User: The target is a bacterial polymerase nucleotidyl transferase domain-containing protein: MDFEKILPVIIKELEDNKIQYALIGGFAMGVWGISRATTDLDFLIAVEQSDKIERVLGKFWYKCVYKSENVSQFVSDLKPFGELDFLHAFREISTAMLKRAAVVEVMNGALKLKVLIPEDIIGLKIQAMVNNPSRRAREMSDIEMLLNYRGDKLDWSLIEKYFLLFSQKEEFEQLKAKYGKNK

The starting design is a 64-residue minibinder: MTKKEKRKFHRKLLKKYYNKFKKKLKKKGYTEEVFKLNMGELEFDVMEDDDFNEEKAEDLYRKA

Computed backbone of the complex, before any changes:
Amino acid sequence: MDFEKILPVIIKELEDNKIQYALIGGFAMGVWGISRATTDLDFLIAVEQSDKIERVLGKFWYKCVYKSENVSQFVSDLKPFGELDFLHAFREISTAMLKRAAVVEVMNGALKLKVLIPEDIIGLKIQAMVNNPSRRAREMSDIEMLLNYRGDKLDWSLIEKYFLLFSQKEEFEQLKAKYGKNK
Amino acid sequence: MTKKEKRKFHRKLLKKYYNKFKKKLKKKGYTEEVFKLNMGELEFDVMEDDDFNEEKAEDLYRKA
Repeated sequence: MDFEKILPVIIKELEDNKIQYALIGGFAMGVWGISRATTDLDFLIAVEQSDKIERVLGKFWYKCVYKSENVSQFVSDLKPFGELDFLHAFREISTAMLKRAAVVEVMNGALKLKVLIPEDIIGLKIQAMVNNPSRRAREMSDIEMLLNYRGDKLDWSLIEKYFLLFSQKEEFEQLKAKYGKNK
Repeated sequence: MTKKEKRKFHRKLLKKYYNKFKKKLKKKGYTEEVFKLNMGELEFDVMEDDDFNEEKAEDLYRKA
């Protein structure tokens, strides 16, 4: 994927159509200082706008290759454009993530876009870890990098809420003991 | 097989175990919203695995 060409086009269309979105996944990690190789763009969007996304992206040679109540995935026939993945926000927890999203500047100030805050990225990674134990090492590494790099700037109450929500209290206590810098 | 056809097949495999996943996670105390968030990420993983099959679907259920 050619991020410099694709990202401005997609963000402009989302904003022109007043779609509530936030970048997530590997690109979002990079915004918060955790460099990751990534080949896809991942978004959180309001579920009531998911049909609108389908129409908007159809204009750019993206085809819907999978859609469910929870997610939608689009692939372009033009290889530089790659795949766009959308997680649907439809309940209080995920719509609050969209509301908390940060506006950041990328491409040396040429583009402003919305990105999930680190606490909410951690929330998504906890669920990914619970879903697929074989990914635990990678997801935990990412969580620990965010906790170590962002440290005293994080809302630990929100992080605790996510660990409890996914029944991971013991894990939270271990991470708090290791990275809880407001000592 | 096109990407769309393959992902439709993968969805059928995942859906065979969907209710089993739901029952298992409810026994662990997960709410409907937590279950649905979990399923979204799992759907991404399954749809990106070109070699997803019934053995892998059973393995995901067993490991949950």

Which site are we discussing?

Expert: It spans target strands bearing Tyr66, Val71 and Asp85, loops bearing Asn70 and Arg91, and helices bearing Gln127, Asn131 and Phe166. Every structure here, and every gain, loss or tie, is computed rather than measured. The starting design, our first running best, has no reliable placement on the target.

User: The first trial is R7L/Y30Q/F44N, at binder positions with no dependable contacts to go on. Does it reduce affinity?

Expert: Yes, predicted affinity decreases. The variant has no reliable placement either, so contacts cannot explain the drop.

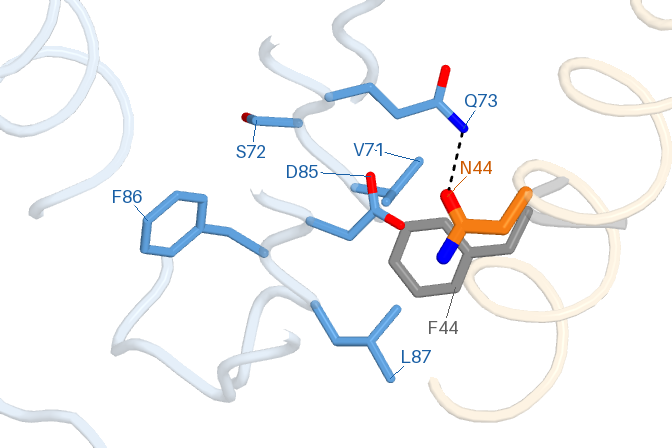
F44N near target Val71, Asp85 and Leu87, with the old side chain gray, the new one orange and target residues blue. Dashes in these pictures mark polar contacts in a single prediction; the text counts only contacts that most of the models share.

User: Verdict on E43Q/L60F/K63E, again with no established contacts?

Expert: Detrimental, by prediction. The binder still finds no definite position, and no single mutation can be blamed. The starting design stays.

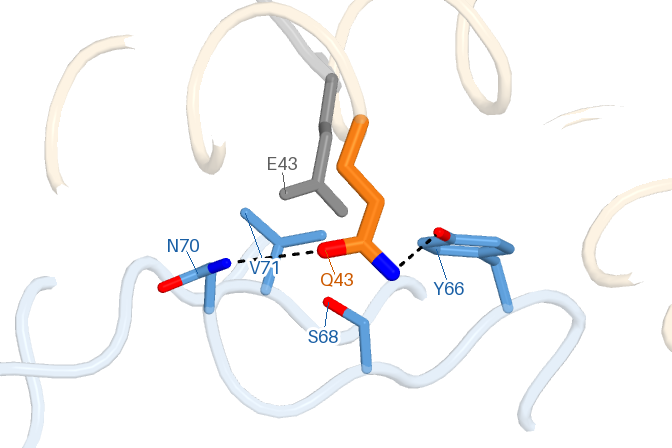
E43Q near target Tyr66, Ser68, Asn70 and Val71.

User: Would Y30Q/G40A/E48Q, from that same unplaced start, hurt the binder's grip?

Expert: No, it is predicted to improve it greatly, and becomes the running best. The binder now docks convincingly. Its Ala40 rests against target Asn70 and Phe90, while its Gln48 hydrogen-bonds to target Asp42 and Asp85. Binder Gln30, in a loop, makes no lasting contact.

Alanine may steady the second helix better than glycine, and a neutral amide should suit those aspartates better than a repelling glutamate. Neither contribution is isolated.

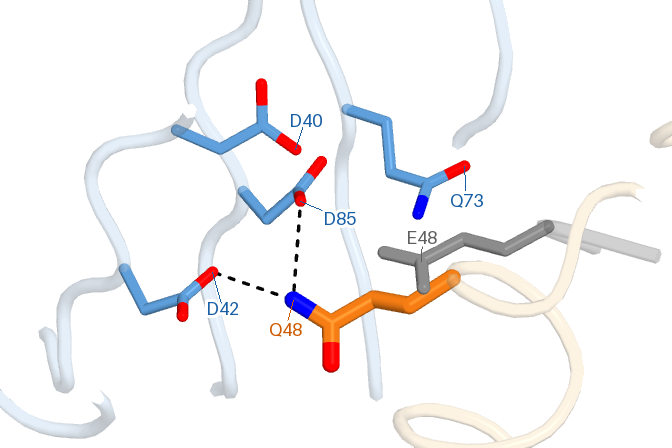
E48Q near target Asp40, Asp42, Gln73 and Asp85.

User: In that second helix, Asn38 hydrogen-bonds to target Gln127, bonds through the backbone to Asn131 and touches Phe166. Which way does N38Q move binding?

Expert: Neither way appreciably, in the prediction. Gln38 keeps the backbone bond and Phe166 contact, but swaps its Gln127 bond for another to Asn131. Binder Leu37 loses its backbone bond to target Gln127, and binder Ala40 leaves Phe90. The gains and losses may roughly cancel, and Asn38 stays.

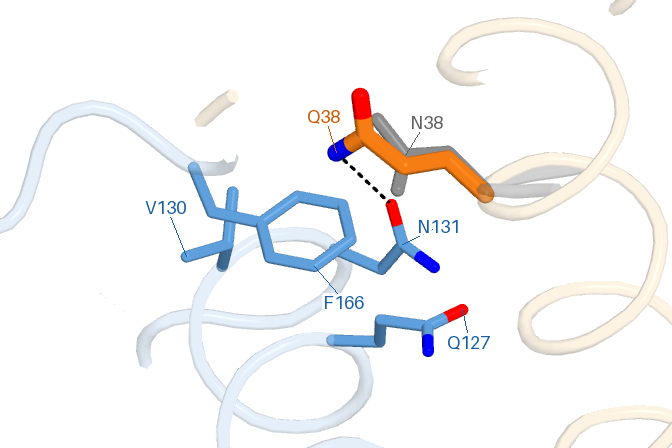
N38Q near target Gln127, Asn131 and Phe166.

User: Binder Arg11 lies against target Tyr66 and hydrogen-bonds to it. Binder Leu37 touches Ile93 and Gln127, while Glu41 touches Gln127 and Ala128 and bonds to Asn131. How does R11K/L37F/E41D alter recognition?

Expert: Predicted recognition worsens. Lys11 still touches target Tyr66, without the bond. Phe37 reaches further, adding target Met97, Leu124 and Phe166, but loses the backbone bond to Gln127. The shorter Asp41 bonds to Gln127 and gives up Ala128 and Asn131. Perhaps the extra hydrophobic contact cannot repay the lost polar ones.

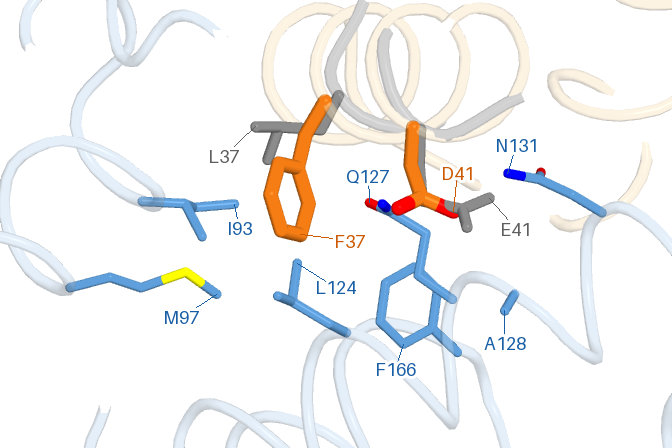
L37F and E41D near target Ile93, Met97, Gln127, Asn131 and Phe166.

User: Binder Leu42 rests on target Asn131, Met47 touches Tyr66 and makes a backbone bond to Gln73, and Ala64 has no regular partner. Does L42F/M47L/A64V favour or disfavour binding?

Expert: It disfavours binding in the model, and the binder sits differently. Leu47 touches target Val71 instead, while Phe42 and Val64 make no lasting contact. The bulkier ring or the branched leucine may fit the earlier arrangement poorly.

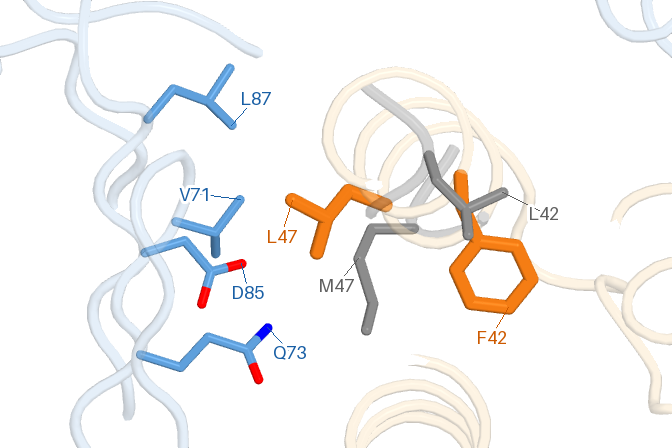
M47L and L42F in superimposed designs, with target Val71, Gln73, Asp85 and Leu87.

User: Binder Lys3 forms a salt bridge with target Glu83. Binder Glu43 hydrogen-bonds to Tyr66, Ser68 and Asn70, and Phe44 nestles among Ile24, Asp42, Val71, Asp85, Phe86 and Leu87. Does K3L/E43M/F44L reduce affinity?

Expert: Yes, predicted affinity falls sharply, and the binder has no reliable placement. The variant removes a charge partner, a hydrogen-bonding group and a pocket-filling ring at once, and any of these could matter.

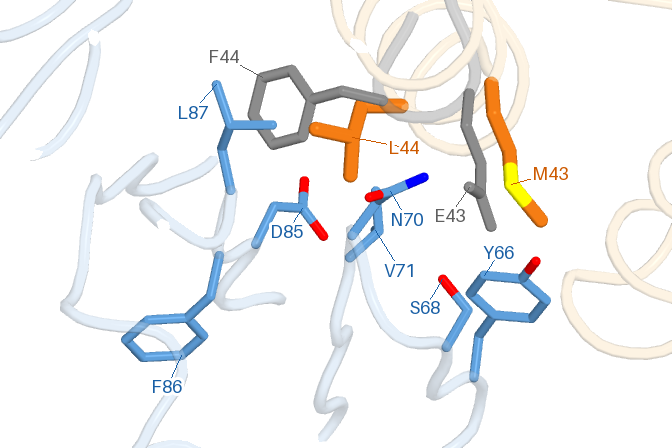
F44L and E43M in superimposed designs, with target Tyr66, Ser68, Asn70, Val71 and Leu87.

User: Binder Glu33 lies against target Arg91 and Ile93, Leu37 against Ile93 and Gln127, and Lys63, in the third helix, against Pro133. Verdict on E33L/L37I/K63H?

Expert: Strongly detrimental, as modelled, with no convincing docking. Isoleucine branches near the backbone and may sit awkwardly in this helix, and Leu33 removes an acid beside target Arg91. Their effects cannot be separated from that of His63.

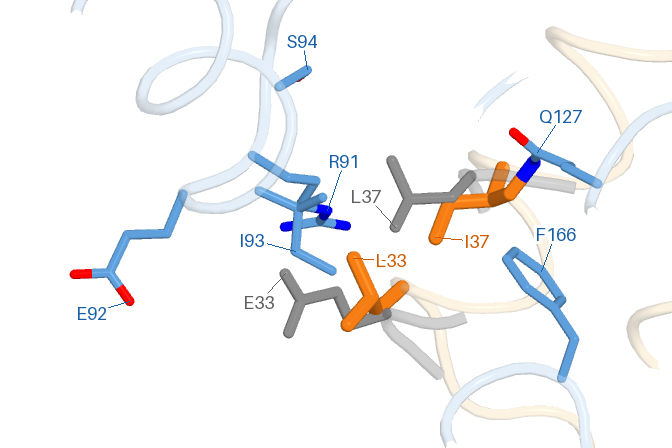
L37I and E33L near target Arg91, Ile93, Gln127 and Phe166.

User: Besides its hydrogen bonds, binder Glu43 leans on target Tyr66 and Val71. Would E43D alone hurt the grip?

Expert: Yes, it is expected to weaken binding greatly, leaving no dependable pose. Aspartate keeps the charge but is one carbon shorter, so it probably cannot reach target Tyr66, Ser68 and Asn70 together.

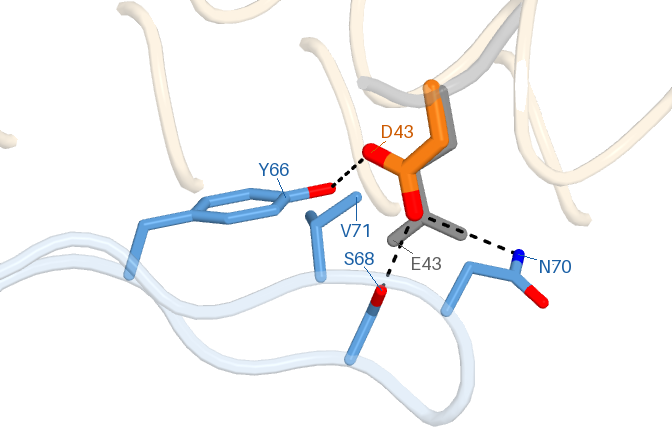
E43D near target Tyr66, Ser68, Asn70 and Val71.

User: Binder Glu33 touches target Arg91 and Ile93, Lys36 touches Phe90 near the like-charged Arg91, and Leu60 touches Asn132. Which way does E33K/K36R/L60Y move binding?

Expert: Steeply downward, by prediction, and the docking becomes uncertain. More positive charge beside target Arg91 could be repulsive, although the larger Tyr60 may also contribute.

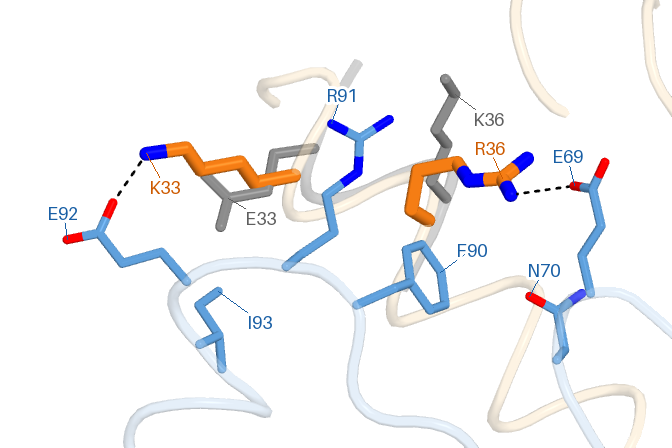
K36R and E33K near target Phe90, Arg91, Glu92 and Ile93.

User: Binder Arg11 and Glu43 both bond to target Tyr66, and Ala40 sits against Asn70 and Phe90. How does R11K/A40L/E43D alter recognition?

Expert: Computed recognition worsens greatly, with no trustworthy placement. E43D does that by itself, so this says little about the other mutations.

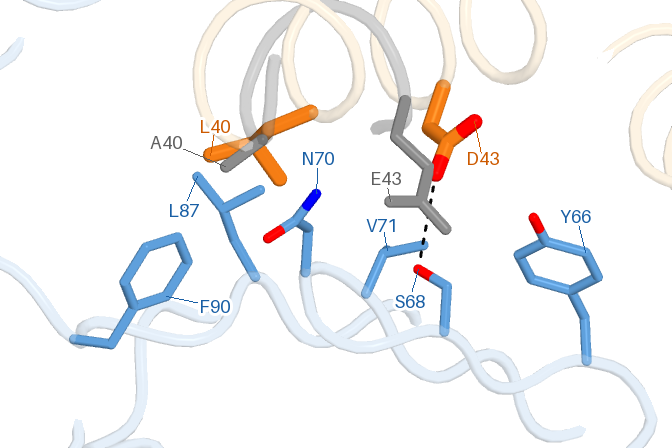
E43D and A40L near target Tyr66, Asn70, Val71 and Phe90.

User: Binder Glu33 meets target Arg91 and Ile93, Met39 only grazes Asn70, and Leu42 meets Asn131. Does E33L/M39F/L42V favour or disfavour binding?

Expert: It strongly disfavours predicted binding, and no clear pose emerges. Both variants carrying E33L fare badly, which casts suspicion on it, but each has other changes. Here valine's poor fit to helices could also matter.

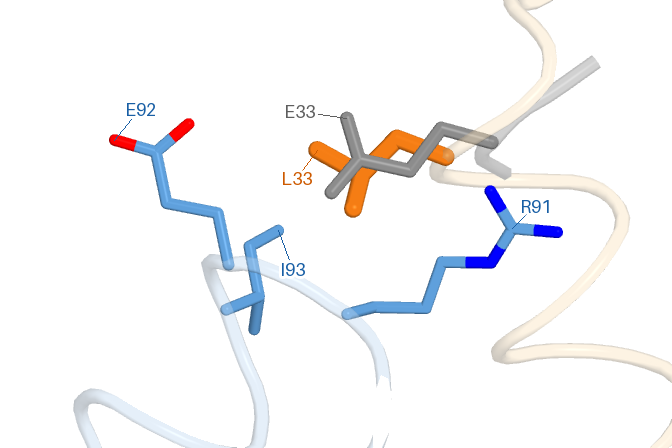
E33L near target Arg91, Glu92 and Ile93.

User: Does A40L alone, replacing the binder's methyl group against target Asn70 and Phe90, reduce affinity?

Expert: Yes, modelled affinity drops sharply, and the binder loses its defined position. The helix probably passes too close to the target here to accommodate leucine.

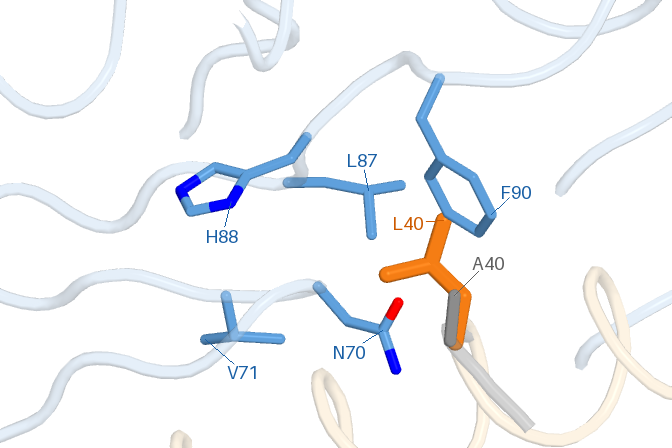
A40L in superimposed designs, with target Asn70, Val71, Leu87 and Phe90.

User: Verdict on M47Q, where the binder's methionine lies on target Tyr66 and makes a backbone bond to Gln73?

Expert: Strongly detrimental in the prediction, with no reliable docking. Glutamine has a similar length and the same backbone, so the likely problem is a polar amide where a flexible, nonpolar chain suits the tyrosine ring.

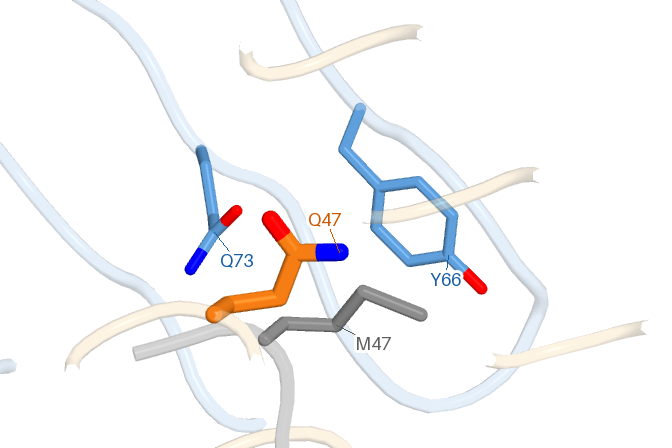
M47Q in superimposed designs, with target Tyr66 and Gln73.

User: Arg11, in the binder's first helix, touches and hydrogen-bonds to target Tyr66. Would R11E hurt the grip?

Expert: No, it is predicted to improve it, and becomes the running best. Glu11 still lies against Tyr66, without the hydrogen bond. Elsewhere, binder Leu37 gains target Arg91 and Phe166, binder Glu33 draws back from Arg91 and Ile93, and binder Ala40 leaves Phe90.

The contacts do not clearly explain the gain. An acid might suit nearby target Lys67, or the binder's own lysine-rich helix, but no salt bridge to Lys67 appears.

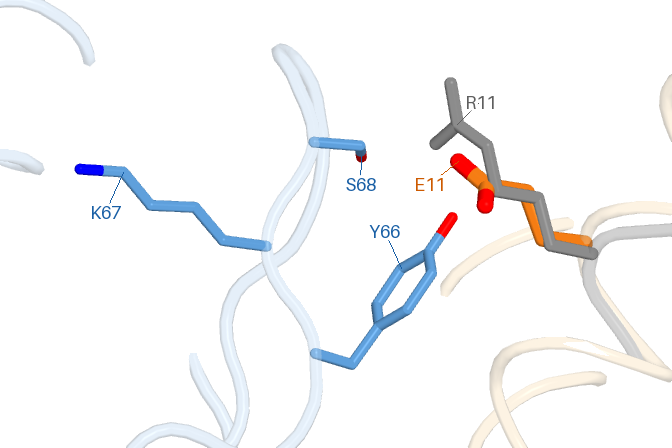
R11E near target Tyr66, Lys67 and Ser68.

User: Binder Glu33 now only brushes target Arg91. Which way does E33D move binding?

Expert: Far downward, as computed. Yet Asp33 forms a salt bridge with target Arg91 and touches Ile93, though it also approaches the like-charged Glu92. Binder Glu41 gains a hydrogen bond to target Gln127, and binder Gln48 bonds to Asp42 and Asp85.

Meanwhile, binder Leu37 loses target Arg91 and Phe166, and binder Asn38 loses its bond to Gln127. Those losses and the repulsion may outweigh the gains, so a new salt bridge is no guarantee of improvement.

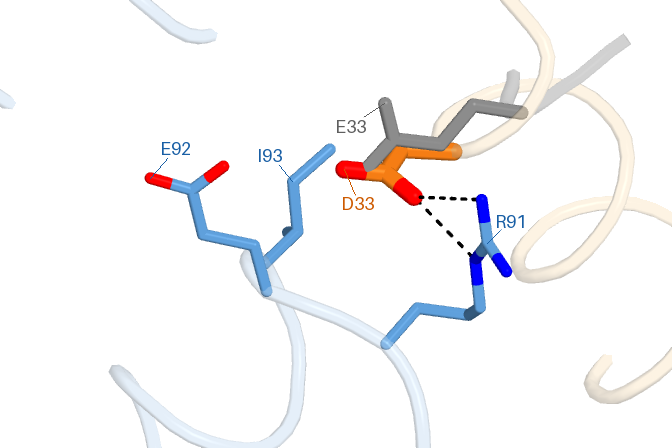
E33D near target Arg91, Glu92 and Ile93.

User: Binder Glu43 still bonds to target Tyr66, Ser68 and Asn70 and leans on Val71. How does E43S alter recognition?

Expert: Predicted recognition worsens greatly, and no dependable pose remains. Serine can hydrogen-bond but, like aspartate, is probably too short to span these partners.

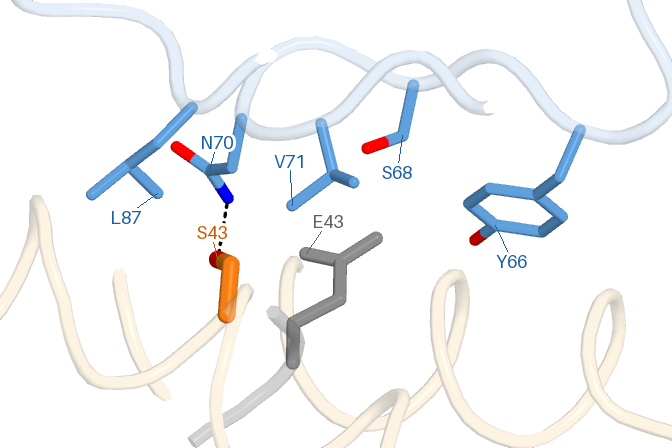
E43S near target Tyr66, Ser68, Asn70 and Val71.

User: Which design comes out best overall?

Expert: The one carrying R11E/Y30Q/G40A/E48Q, which has a confidently modelled interface and far better predicted binding than the start: MTKKEKRKFHEKLLKKYYNKFKKKLKKKGQTEEVFKLNMAELEFDVMQDDDFNEEKAEDLYRKA

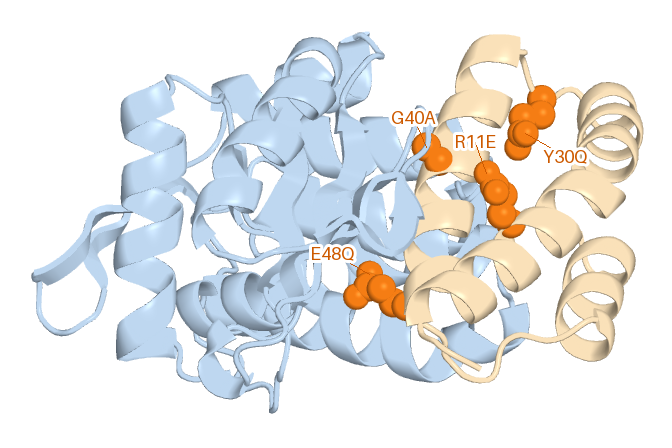
The final complex, with the target pale blue, the binder pale orange and side chains that differ from the start as orange spheres.

User: So what does this target want from a binder?

Expert: The predictions favour an interface carried by the binder's second helix. Single mutations give the clearest evidence: a long, acidic Glu43 for target Tyr66, Ser68 and Asn70, a small Ala40 against Asn70, and a nonpolar Met47 on Tyr66. They also prefer glutamate to arginine at binder position 11, and to aspartate at 33, while position 38 accepts either amide.

Contacts and combined mutations suggest the rest. Binder Phe44 fills the pocket around target Val71 and Leu87, and Leu37 lies between Ile93 and Phe166. Binder Asn38 and Glu41 offer polar groups to target Gln127 and Asn131, and a neutral Gln48 sits by Asp85. Binder Lys3 and Arg7 pair with target Glu83, and binder Asp45 with Arg135.

The predictions argue against shortening binder position 43, putting leucine's bulk at 40 or making 47 polar, and more tentatively against adding positive charge near target Arg91.